# Reshaping an antibody interface with ArsD

The target was the arsenical resistance operon trans-acting repressor ArsD from Desulfocurvibacter africanus.

Target sequence: MPNVIIDLYIPHASCPCSPARNDPKADRFNTLLLDLKEQRPGLAYRVFALNTHFAMFKTNLQVAAVLRDEGHDALPLIFVEGELRFKGSYPVREELEAVLNERENTGRLGA

Starting antibody Fv, numbered sequentially along its heavy (H:) and light (L:) chains: VH: EVKLVESGGGLVAPGGSLKLSCAASGFTFSSSSMSWVRQTPEKRLEWVAYISFDGESKYYPDTVKGRFTISRDNAKNTLYLQMSSLKSEDTAIYYCIRDSIDSSYWGQGTTLTVSS VL: DVLMTQTPLSLPVSLGDQASISCRSSQTLPYPGQVQALEWYLQKPGQSPKLLIYRVSSLASGVPDRFSGSGSGTDFTLKISRVEAEDLGVYYCFQESDNTRTFGGGTKLEIK

In silico complex, binder last:
């Protein structure tokens, strides 16, 4: 089965030392990703926070263009296999699974 | 219009300390990463400090690490550079810089001279 | 640590000439699969440096199209197709990563 990589660009890294400053929507989505990774052995994800990985935002042309045109409020940006699939909010489980299943079907058909 | 105004430069003896300030206006300060870059009398440019938009990440080159501290006050739209254990090599014009995704804006600079 | 080396140190030209400035990094700039964070600045006498080019080849706002940037890996070039008087000054290349930022030594563009 092909591996699937999710790239997540967010404004702030979560810190257990300052839980009141963490975004609860981001925390819930991280829990979803952990659950999905357990169910799907080929799933991987990477997280880039603007406050810790500014150069990653500058050097990704799609991310740079979105932030130039729409600002930080366009975050989060969620890429599946390099393709931007969600912007400005975190998808619910069913929405994310539909995208992941689409990738598996496309890969299996060889289209 | 983006405006960055540095202040606090002057003449300091070796081993001394000085704090630079940079007043920012014309953009959302709390959403911008900021840097300090210095220009030596020989016209070389050296990056000396970086701070993320929220102040959570700070980076320095080895030449100033442990001696310089960058900080910001987002409520006052002000960037700071605290310098200590100053050396003659620290003599330079210090520029405040707004870093953004596809641009950078430099202030006019403030001059530090370290001389006995 | 990334060292940035510019050549030449001084570039005398006549107005209307083409000019070319080279910048070499001591190692391949990081972030494979992404555009490199390589920039060019111009400092005119009595002014602070101003951004000309970012991400190797993208022109900053208000920069005329006689300026162009190119390169990859460790070798980068700034070209001016027809030098004008307002282009005179010192040019710096610059690289950025999350924890390091380095300028080249500068190239003075001046009239013969």
């Amino acid at each position: 089965m092909p591996n699937v990589i999710i790239d997540l660009y967010i404004p702030h890294a979560s810190c257990p030392c300052s839980p009141a400053r963490n975004d609860p929507k981001a925390d819930r989505f991280n829990t979803l990703l952990l659950d999905l990774k357990e169910q799907r052995p080929g799933l991987a994800y990477r997280v880039f926070a603007l406050n810790t990985h500014f150069a990653m935002f500058k050097t990704n042309l799609q991310v740079a263009a979105v932030l130039r045109d729409e600002g930080h409020d366009a975050l989060p940006l969620i890429f599946v296999e390099g393709e931007l699939r969600f912007k400005g909010s975190y998808p619910v489980r069913e929405e994310l699974e539909a995208v992941l299943n689409e990738r598996e079907n496309t890969g299996r058909l060889g289209a | 219009e983006v405006k960055l105004v540095e202040s606090g430069g002057g003449l300091v003896a070796p081993g001394g300390s000085l704090k630079l300030s940079c007043a920012a206006s014309g953009f959302t300060f709390s959403s911008s990463s900021m840097s300090w870059v210095r220009q030596t009398p020989e016209k070389r440019l050296e990056w000396v400090a970086y701070i993320s938009f929220d102040g959570e990440s700070k980076y320095y080159p080895d030449t100033v690490k442990g001696r310089f501290t960058i900080s910001r006050d987002n409520a006052k739209n002000t960037l700071y550079l605290q310098m200590s254990s100053l050396k003659s090599e620290d003599t330079a014009i210090y520029y405040c810089i707004r870093d953004s995704i596809d641009s950078s804006y430099w202030g006019q600079g403030t001059t530090l001279t370290v001389s006995s | 640590d990334v060292l940035m080396t510019q050549t030449p140190l001084s570039l005398p030209v006549s107005l209307g000439d083409q000019a070319s400035i080279s910048c070499r990094s001591s190692q391949t700039l990081p972030y494979p699969g992404q555009v490199q964070a390589l920039e060019w600045y111009l400092q005119k006498p009595g002014q602070s440096p101003k951004l000309l080019i970012y991400r190797v080849s993208s022109l900053a706002s208000g920069v005329p199209d006689r300026f162009s940037g190119s390169g990859s890996g460790t070798d980068f070039t700034l070209k001016i197709s027809r030098v004008e008087a307002e282009d005179l000054g010192v040019y710096y290349c610059f690289q950025e990563s999350d924890n390091t930022r380095t300028f080249g030594g500068g190239t003075k563009l001046e009239i013969k």

All structures and binding effects here were predicted by computation, and none was measured.

## The heavy-chain loops, from Arg68 to Phe54

The H:Ile101→Val/H:Asp102→Glu variant's predicted affinity increased. The smaller valine kept isoleucine's contacts with target Phe57, Lys58, Ala64 and Leu67 (unprefixed residues are the target's), and traded Phe54 for Arg68. Glutamate preserved the salt bridge to Arg68, perhaps more comfortably with its longer reach. Both replacements entered the working design, the best so far and the basis for the next comparison.

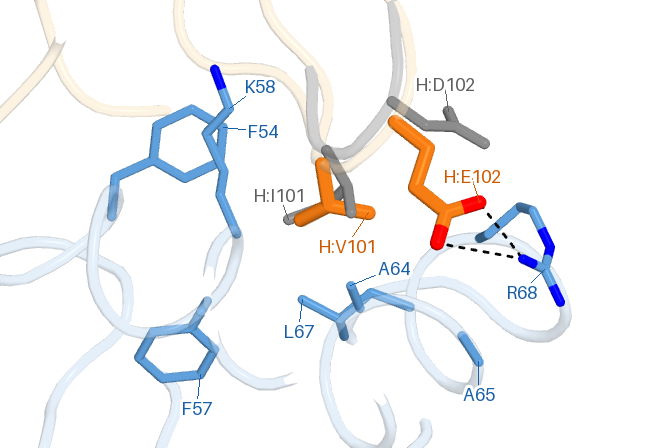
H:Ile101→Val/H:Asp102→Glu near Phe57, Leu67 and Arg68, with old side chains gray, new ones orange and target residues blue. Throughout, dashed lines are the polar contacts of just the one model drawn; some don't hold up in repeat predictions, and the text doesn't count them.

H:Phe53→Tyr/H:Ser57→Ala was predicted to strengthen binding. Tyrosine still lay against Leu50, Asn51 and His72, and although it left His12, its hydroxyl allowed a hydrogen bond to the Pro11 backbone. Alanine exchanged serine's bond to the Asn51 backbone for contact with Thr52, and H:Val101 picked up Phe54. Both replacements were kept.

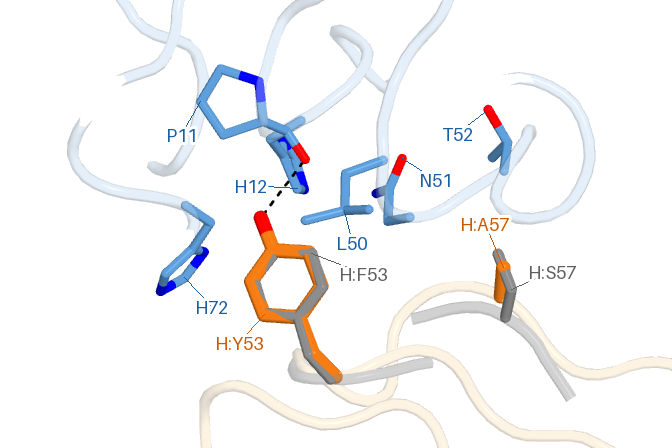
H:Phe53→Tyr/H:Ser57→Ala with Pro11, Asn51, Thr52 and His72.

The H:Ser33→Pro/H:Asp99→Ser variant was expected to gain affinity. Both positions touched Phe54 before and after, so the likely difference was chemical: a nonpolar proline and one less charge may have made better surroundings for an aromatic ring. This became the working design.

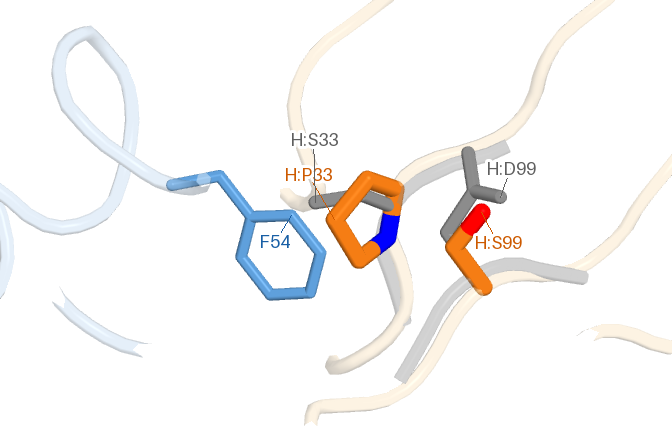
H:Ser33→Pro/H:Asp99→Ser around Phe54.

## Around Asn51 and Lys58

The H:Tyr53→Arg/H:Asp54→Glu/H:Ser100→Thr/H:Glu102→Val variant bound far worse in the prediction. Arginine retained only His72 among tyrosine's partners, and valine could touch Arg68 but not pair with its charge. H:Glu54 moved from Asn51 to His12 and Arg21, while H:Thr100 remained peripheral. The lost ring and salt bridge were plausible causes, and the variant was dropped.

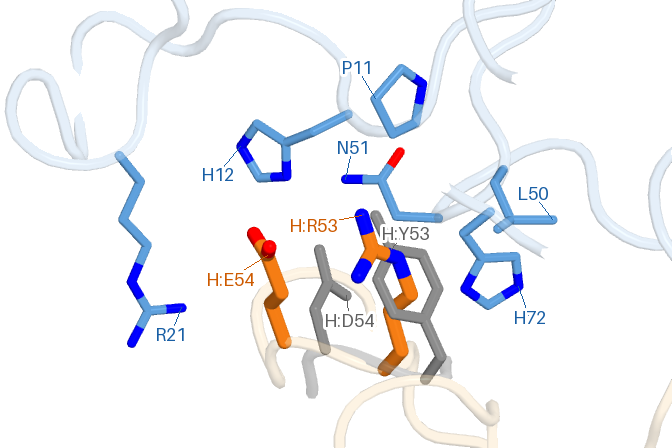
H:Tyr53→Arg/H:Asp54→Glu among His12, Arg21, Asn51 and His72.

H:Ala57→Gly/L:Arg55→Leu sharply decreased the computed affinity. Glycine gave up the Thr52 contact. Leucine rested against Lys58 and Thr59 but lost Leu61, and its side chain could not reproduce arginine's hydrogen bond to the Lys58 backbone. Neither was kept.

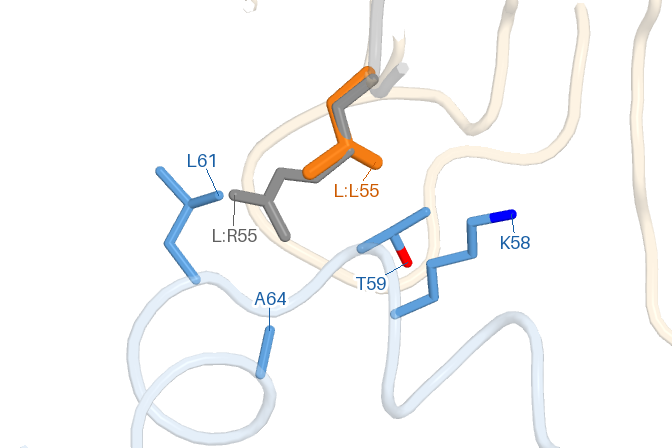
L:Arg55→Leu beside Lys58, Thr59 and Leu61.

H:Ser52→Arg/L:Gly33→Asn was predicted to weaken binding greatly. The serine had sat against Asn51, and the glycine had only grazed Thr59. Arginine may have been too bulky there, but the variant gave no reliable bound structure to check, and it was discarded.

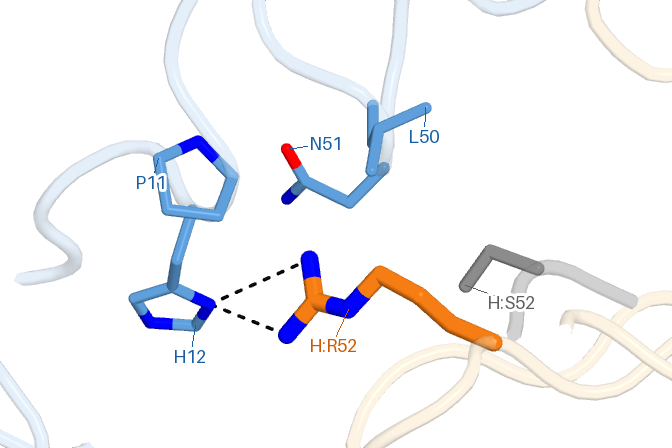
H:Ser52→Arg near His12, Leu50 and Asn51.

The L:Glu39→Trp/L:Ser97→Phe variant was expected to lose much of its affinity. It removed a salt bridge to Lys58 and introduced large rings, one where serine had merely brushed Ala55. Its placement was uncertain, so lost charge pairing and crowding remained conjectures. The working design stood.

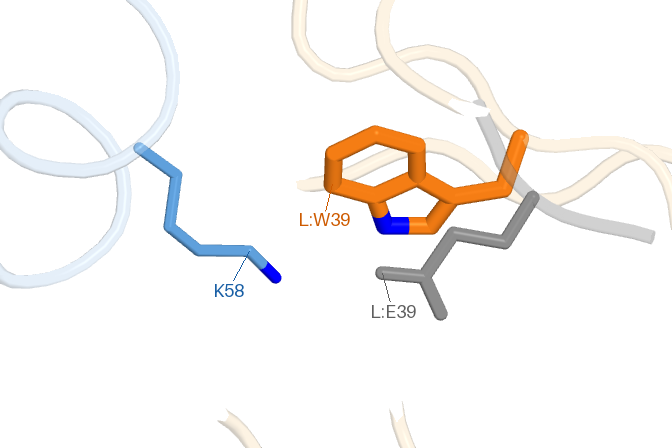
L:Glu39→Trp with Lys58.

The H:Ser52→Thr/H:Glu102→Gln/L:Gln34→Thr/L:Val35→Leu variant was modelled as binding far worse. Glutamine removed the charge facing Arg68, while the other replacements altered side chains beside Asn51 and the Thr59 to Leu61 stretch. Without a trustworthy complex, the cause could not be located, and none was adopted.

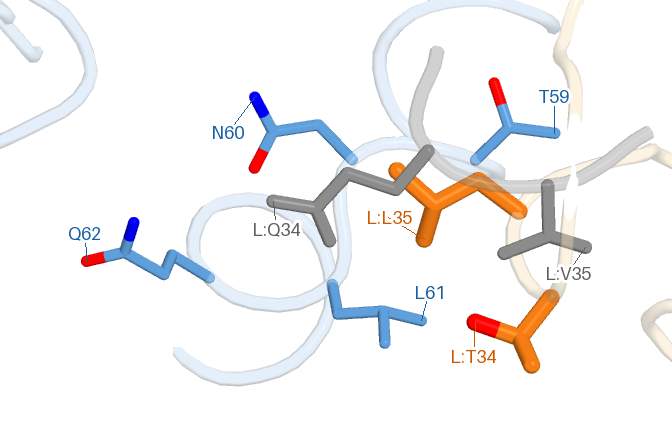
L:Gln34→Thr/L:Val35→Leu laid onto the earlier design's pose, beside Thr59, Asn60 and Leu61.

## The Asn51 loop and neighboring surfaces

The H:Ala57→Asn/H:Tyr59→Gly variant's predicted affinity decreased. Asparagine swapped contact with Thr52 for a hydrogen bond to the Asn51 backbone, and glycine lost tyrosine's faint touch on Thr52. H:Glu56 also gained a bond to His12, so the contacts did not readily explain the decline. Both replacements were set aside.

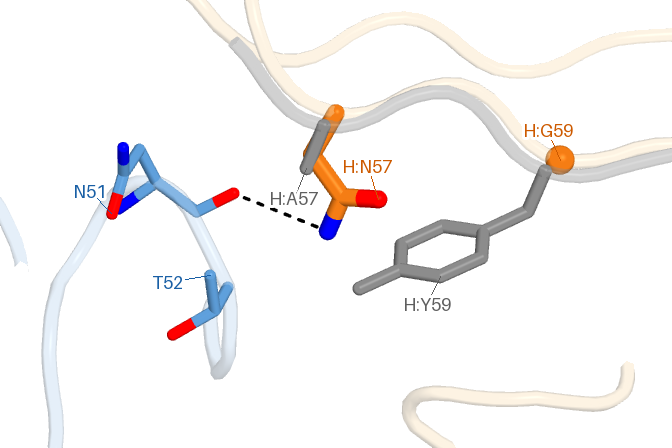
H:Ala57→Asn/H:Tyr59→Gly beside Asn51 and Thr52.

H:Asp54→Glu/H:Tyr59→Lys was predicted to leave binding about unchanged. Glutamate kept the Asn51 hydrogen bond and extended to His12 and Arg21, while H:Glu56 gained bonds to His12 and Ser18. Lysine, like tyrosine, scarcely reached Thr52. The added contacts brought no clear net benefit, and the working design stayed as it was.

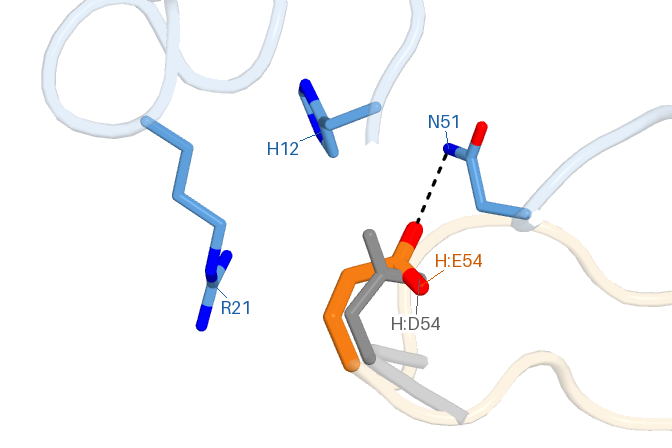
H:Asp54→Glu with His12, Arg21 and Asn51.

The H:Asp54→Glu/H:Ser99→Leu/L:Val35→Phe/L:Asp98→Asn variant was expected to gain affinity. Leucine offered Phe54 a larger nonpolar partner, and phenylalanine covered Thr59 as well as valine's original Leu61. Glutamate again spanned His12, Arg21 and Asn51, whereas L:Asn98 lost contact with His53. Since the glutamate had already appeared in a neutral pair, the added hydrophobic packing was an attractive explanation, though no variant isolated it. All four were carried forward.

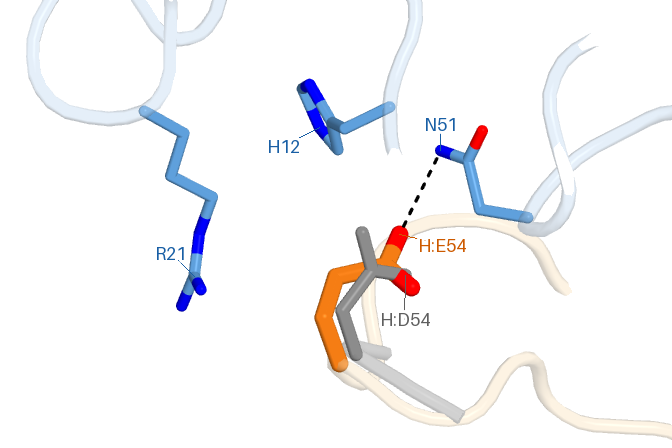
H:Asp54→Glu in this variant, alongside His12, Arg21 and Asn51.

## The light chain along Met56 to Leu61

The L:Arg55→Ser/L:Glu96→Asp variant bound worse in the prediction. Serine still bonded to the Lys58 backbone, and aspartate still paired with that lysine's charge. However, arginine's packing against Thr59 and Leu61 vanished, as did the bond from L:Gln34 to the Leu61 backbone. Side-chain length seemed to matter alongside polar chemistry, and the pair was rejected.

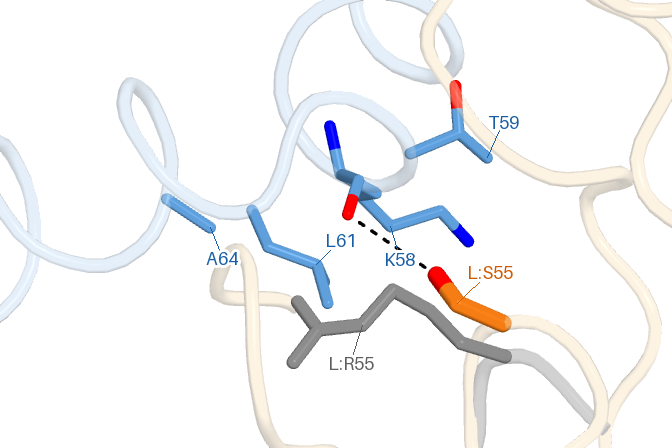
L:Arg55→Ser near Lys58, Thr59 and Leu61.

With H:Leu99→Ser/L:Gly33→Gln, computed affinity decreased. Serine still met Phe54, but had less nonpolar surface to offer. Glutamine touched Met56 in place of glycine's backbone hydrogen bond to Thr59, and neighboring L:Pro32 lost Ala55 and Met56, suggesting that the loop had shifted. Neither was retained.

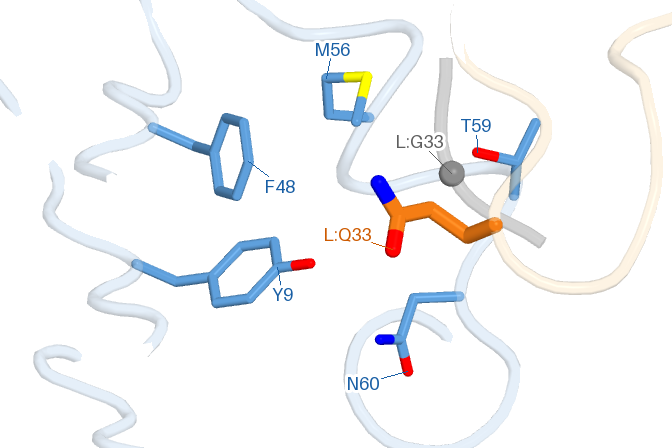
L:Gly33→Gln among Met56, Thr59 and Asn60.

## The His12 and Thr59 regions

H:Glu56→Asp/L:Gly33→Gln was predicted to weaken binding. The shorter acid kept the Arg21 salt bridge and His12 hydrogen bond but switched from Ser18 to Asn51, while H:Glu54 lost its hold on Asn51. Glutamine reached Tyr9, Met56 and Asn60, again at the expense of the Thr59 bond. The working design was unchanged.

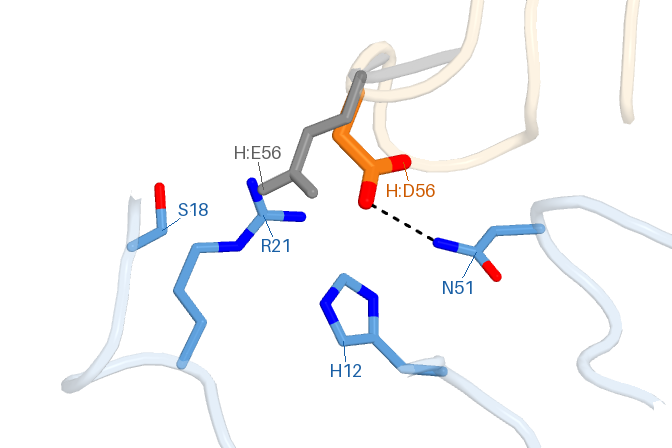
H:Glu56→Asp with His12, Ser18, Arg21 and Asn51.

The H:Glu56→Asp/L:Gln34→Leu variant was expected to lose a great deal of affinity. This time aspartate bonded to His12 and Asn51 but lost both Ser18 and Arg21, and H:Glu54 again let go of Asn51. Leucine kept the Asn60 contact without glutamine's bonds to the Thr59 and Leu61 backbones. Disrupting polar contacts on both chains probably explained the drop, and the variant was discarded.

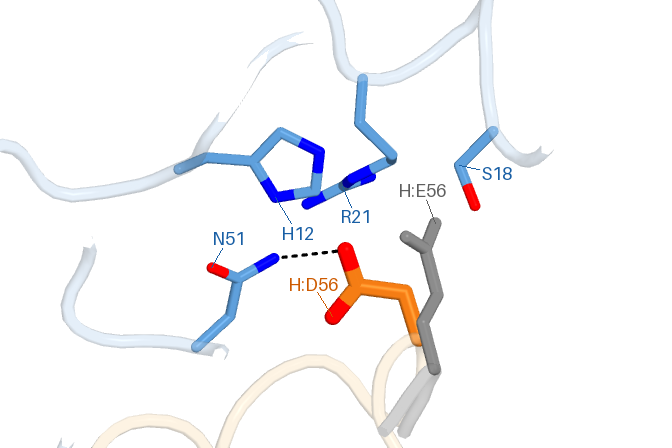
H:Glu56→Asp in this variant, near His12, Ser18, Arg21 and Asn51.

The H:Tyr53→Pro/L:Arg55→Val variant was modelled as binding far worse. Tyrosine and arginine had each combined packing with a hydrogen bond to the target's backbone, at Pro11 and Lys58 respectively. Neither new side chain could supply such a bond, although no dependable structure emerged to show the consequences. Neither was kept.

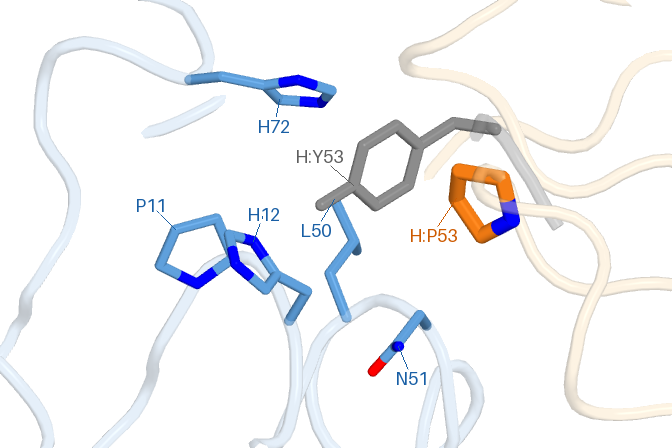
H:Tyr53→Pro near Pro11, Leu50, Asn51 and His72.

## The whole interface

The best design was the working design established by H:Asp54→Glu/H:Ser99→Leu/L:Val35→Phe/L:Asp98→Asn. It also carried H:Pro33, H:Tyr53, H:Ala57, H:Val101 and H:Glu102 from earlier variants, and was predicted to bind far better than the starting antibody.

Final sequence: VH: EVKLVESGGGLVAPGGSLKLSCAASGFTFSSSPMSWVRQTPEKRLEWVAYISYEGEAKYYPDTVKGRFTISRDNAKNTLYLQMSSLKSEDTAIYYCIRLSVESSYWGQGTTLTVSS VL: DVLMTQTPLSLPVSLGDQASISCRSSQTLPYPGQFQALEWYLQKPGQSPKLLIYRVSSLASGVPDRFSGSGSGTDFTLKISRVEAEDLGVYYCFQESNNTRTFGGGTKLEIK

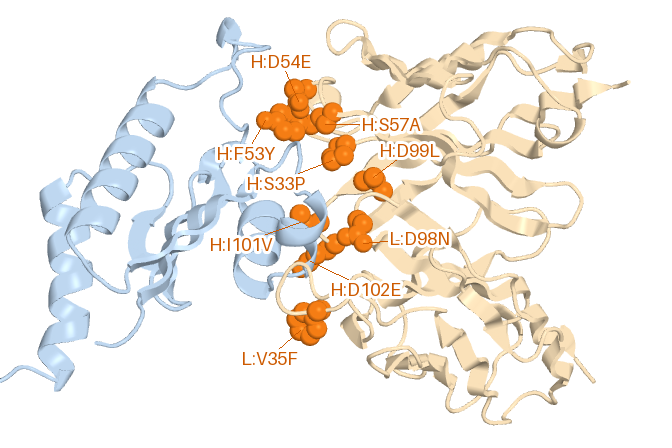
The final complex, with ArsD pale blue, the antibody pale orange and side chains that differ from the start as orange spheres.

The predictions favored nonpolar side chains around target Phe54, supplied by H:Pro33, H:Leu99 and H:Val101. They also favored designs with aromatic rings at H:Tyr53, against Leu50, Asn51 and His72, and at L:Phe35, over Thr59 and Leu61. The target's positive charges were best met by glutamates: H:Glu56 for Arg21, H:Glu102 for Arg68, and L:Glu39 with L:Glu96 for Lys58. Along Lys58 to Leu61, the preferred arrangement used hydrogen bonds from the small L:Gly33 and the long, polar L:Gln34 and L:Arg55.

Because replacements always came in groups, each individual preference remained an inference. Taken together, the predictions argued against shortening or neutralizing those glutamates, enlarging H:Ser52 or L:Gly33, and giving up H:Tyr53, L:Gln34 or L:Arg55, each of which both lay against the target and bonded to its backbone.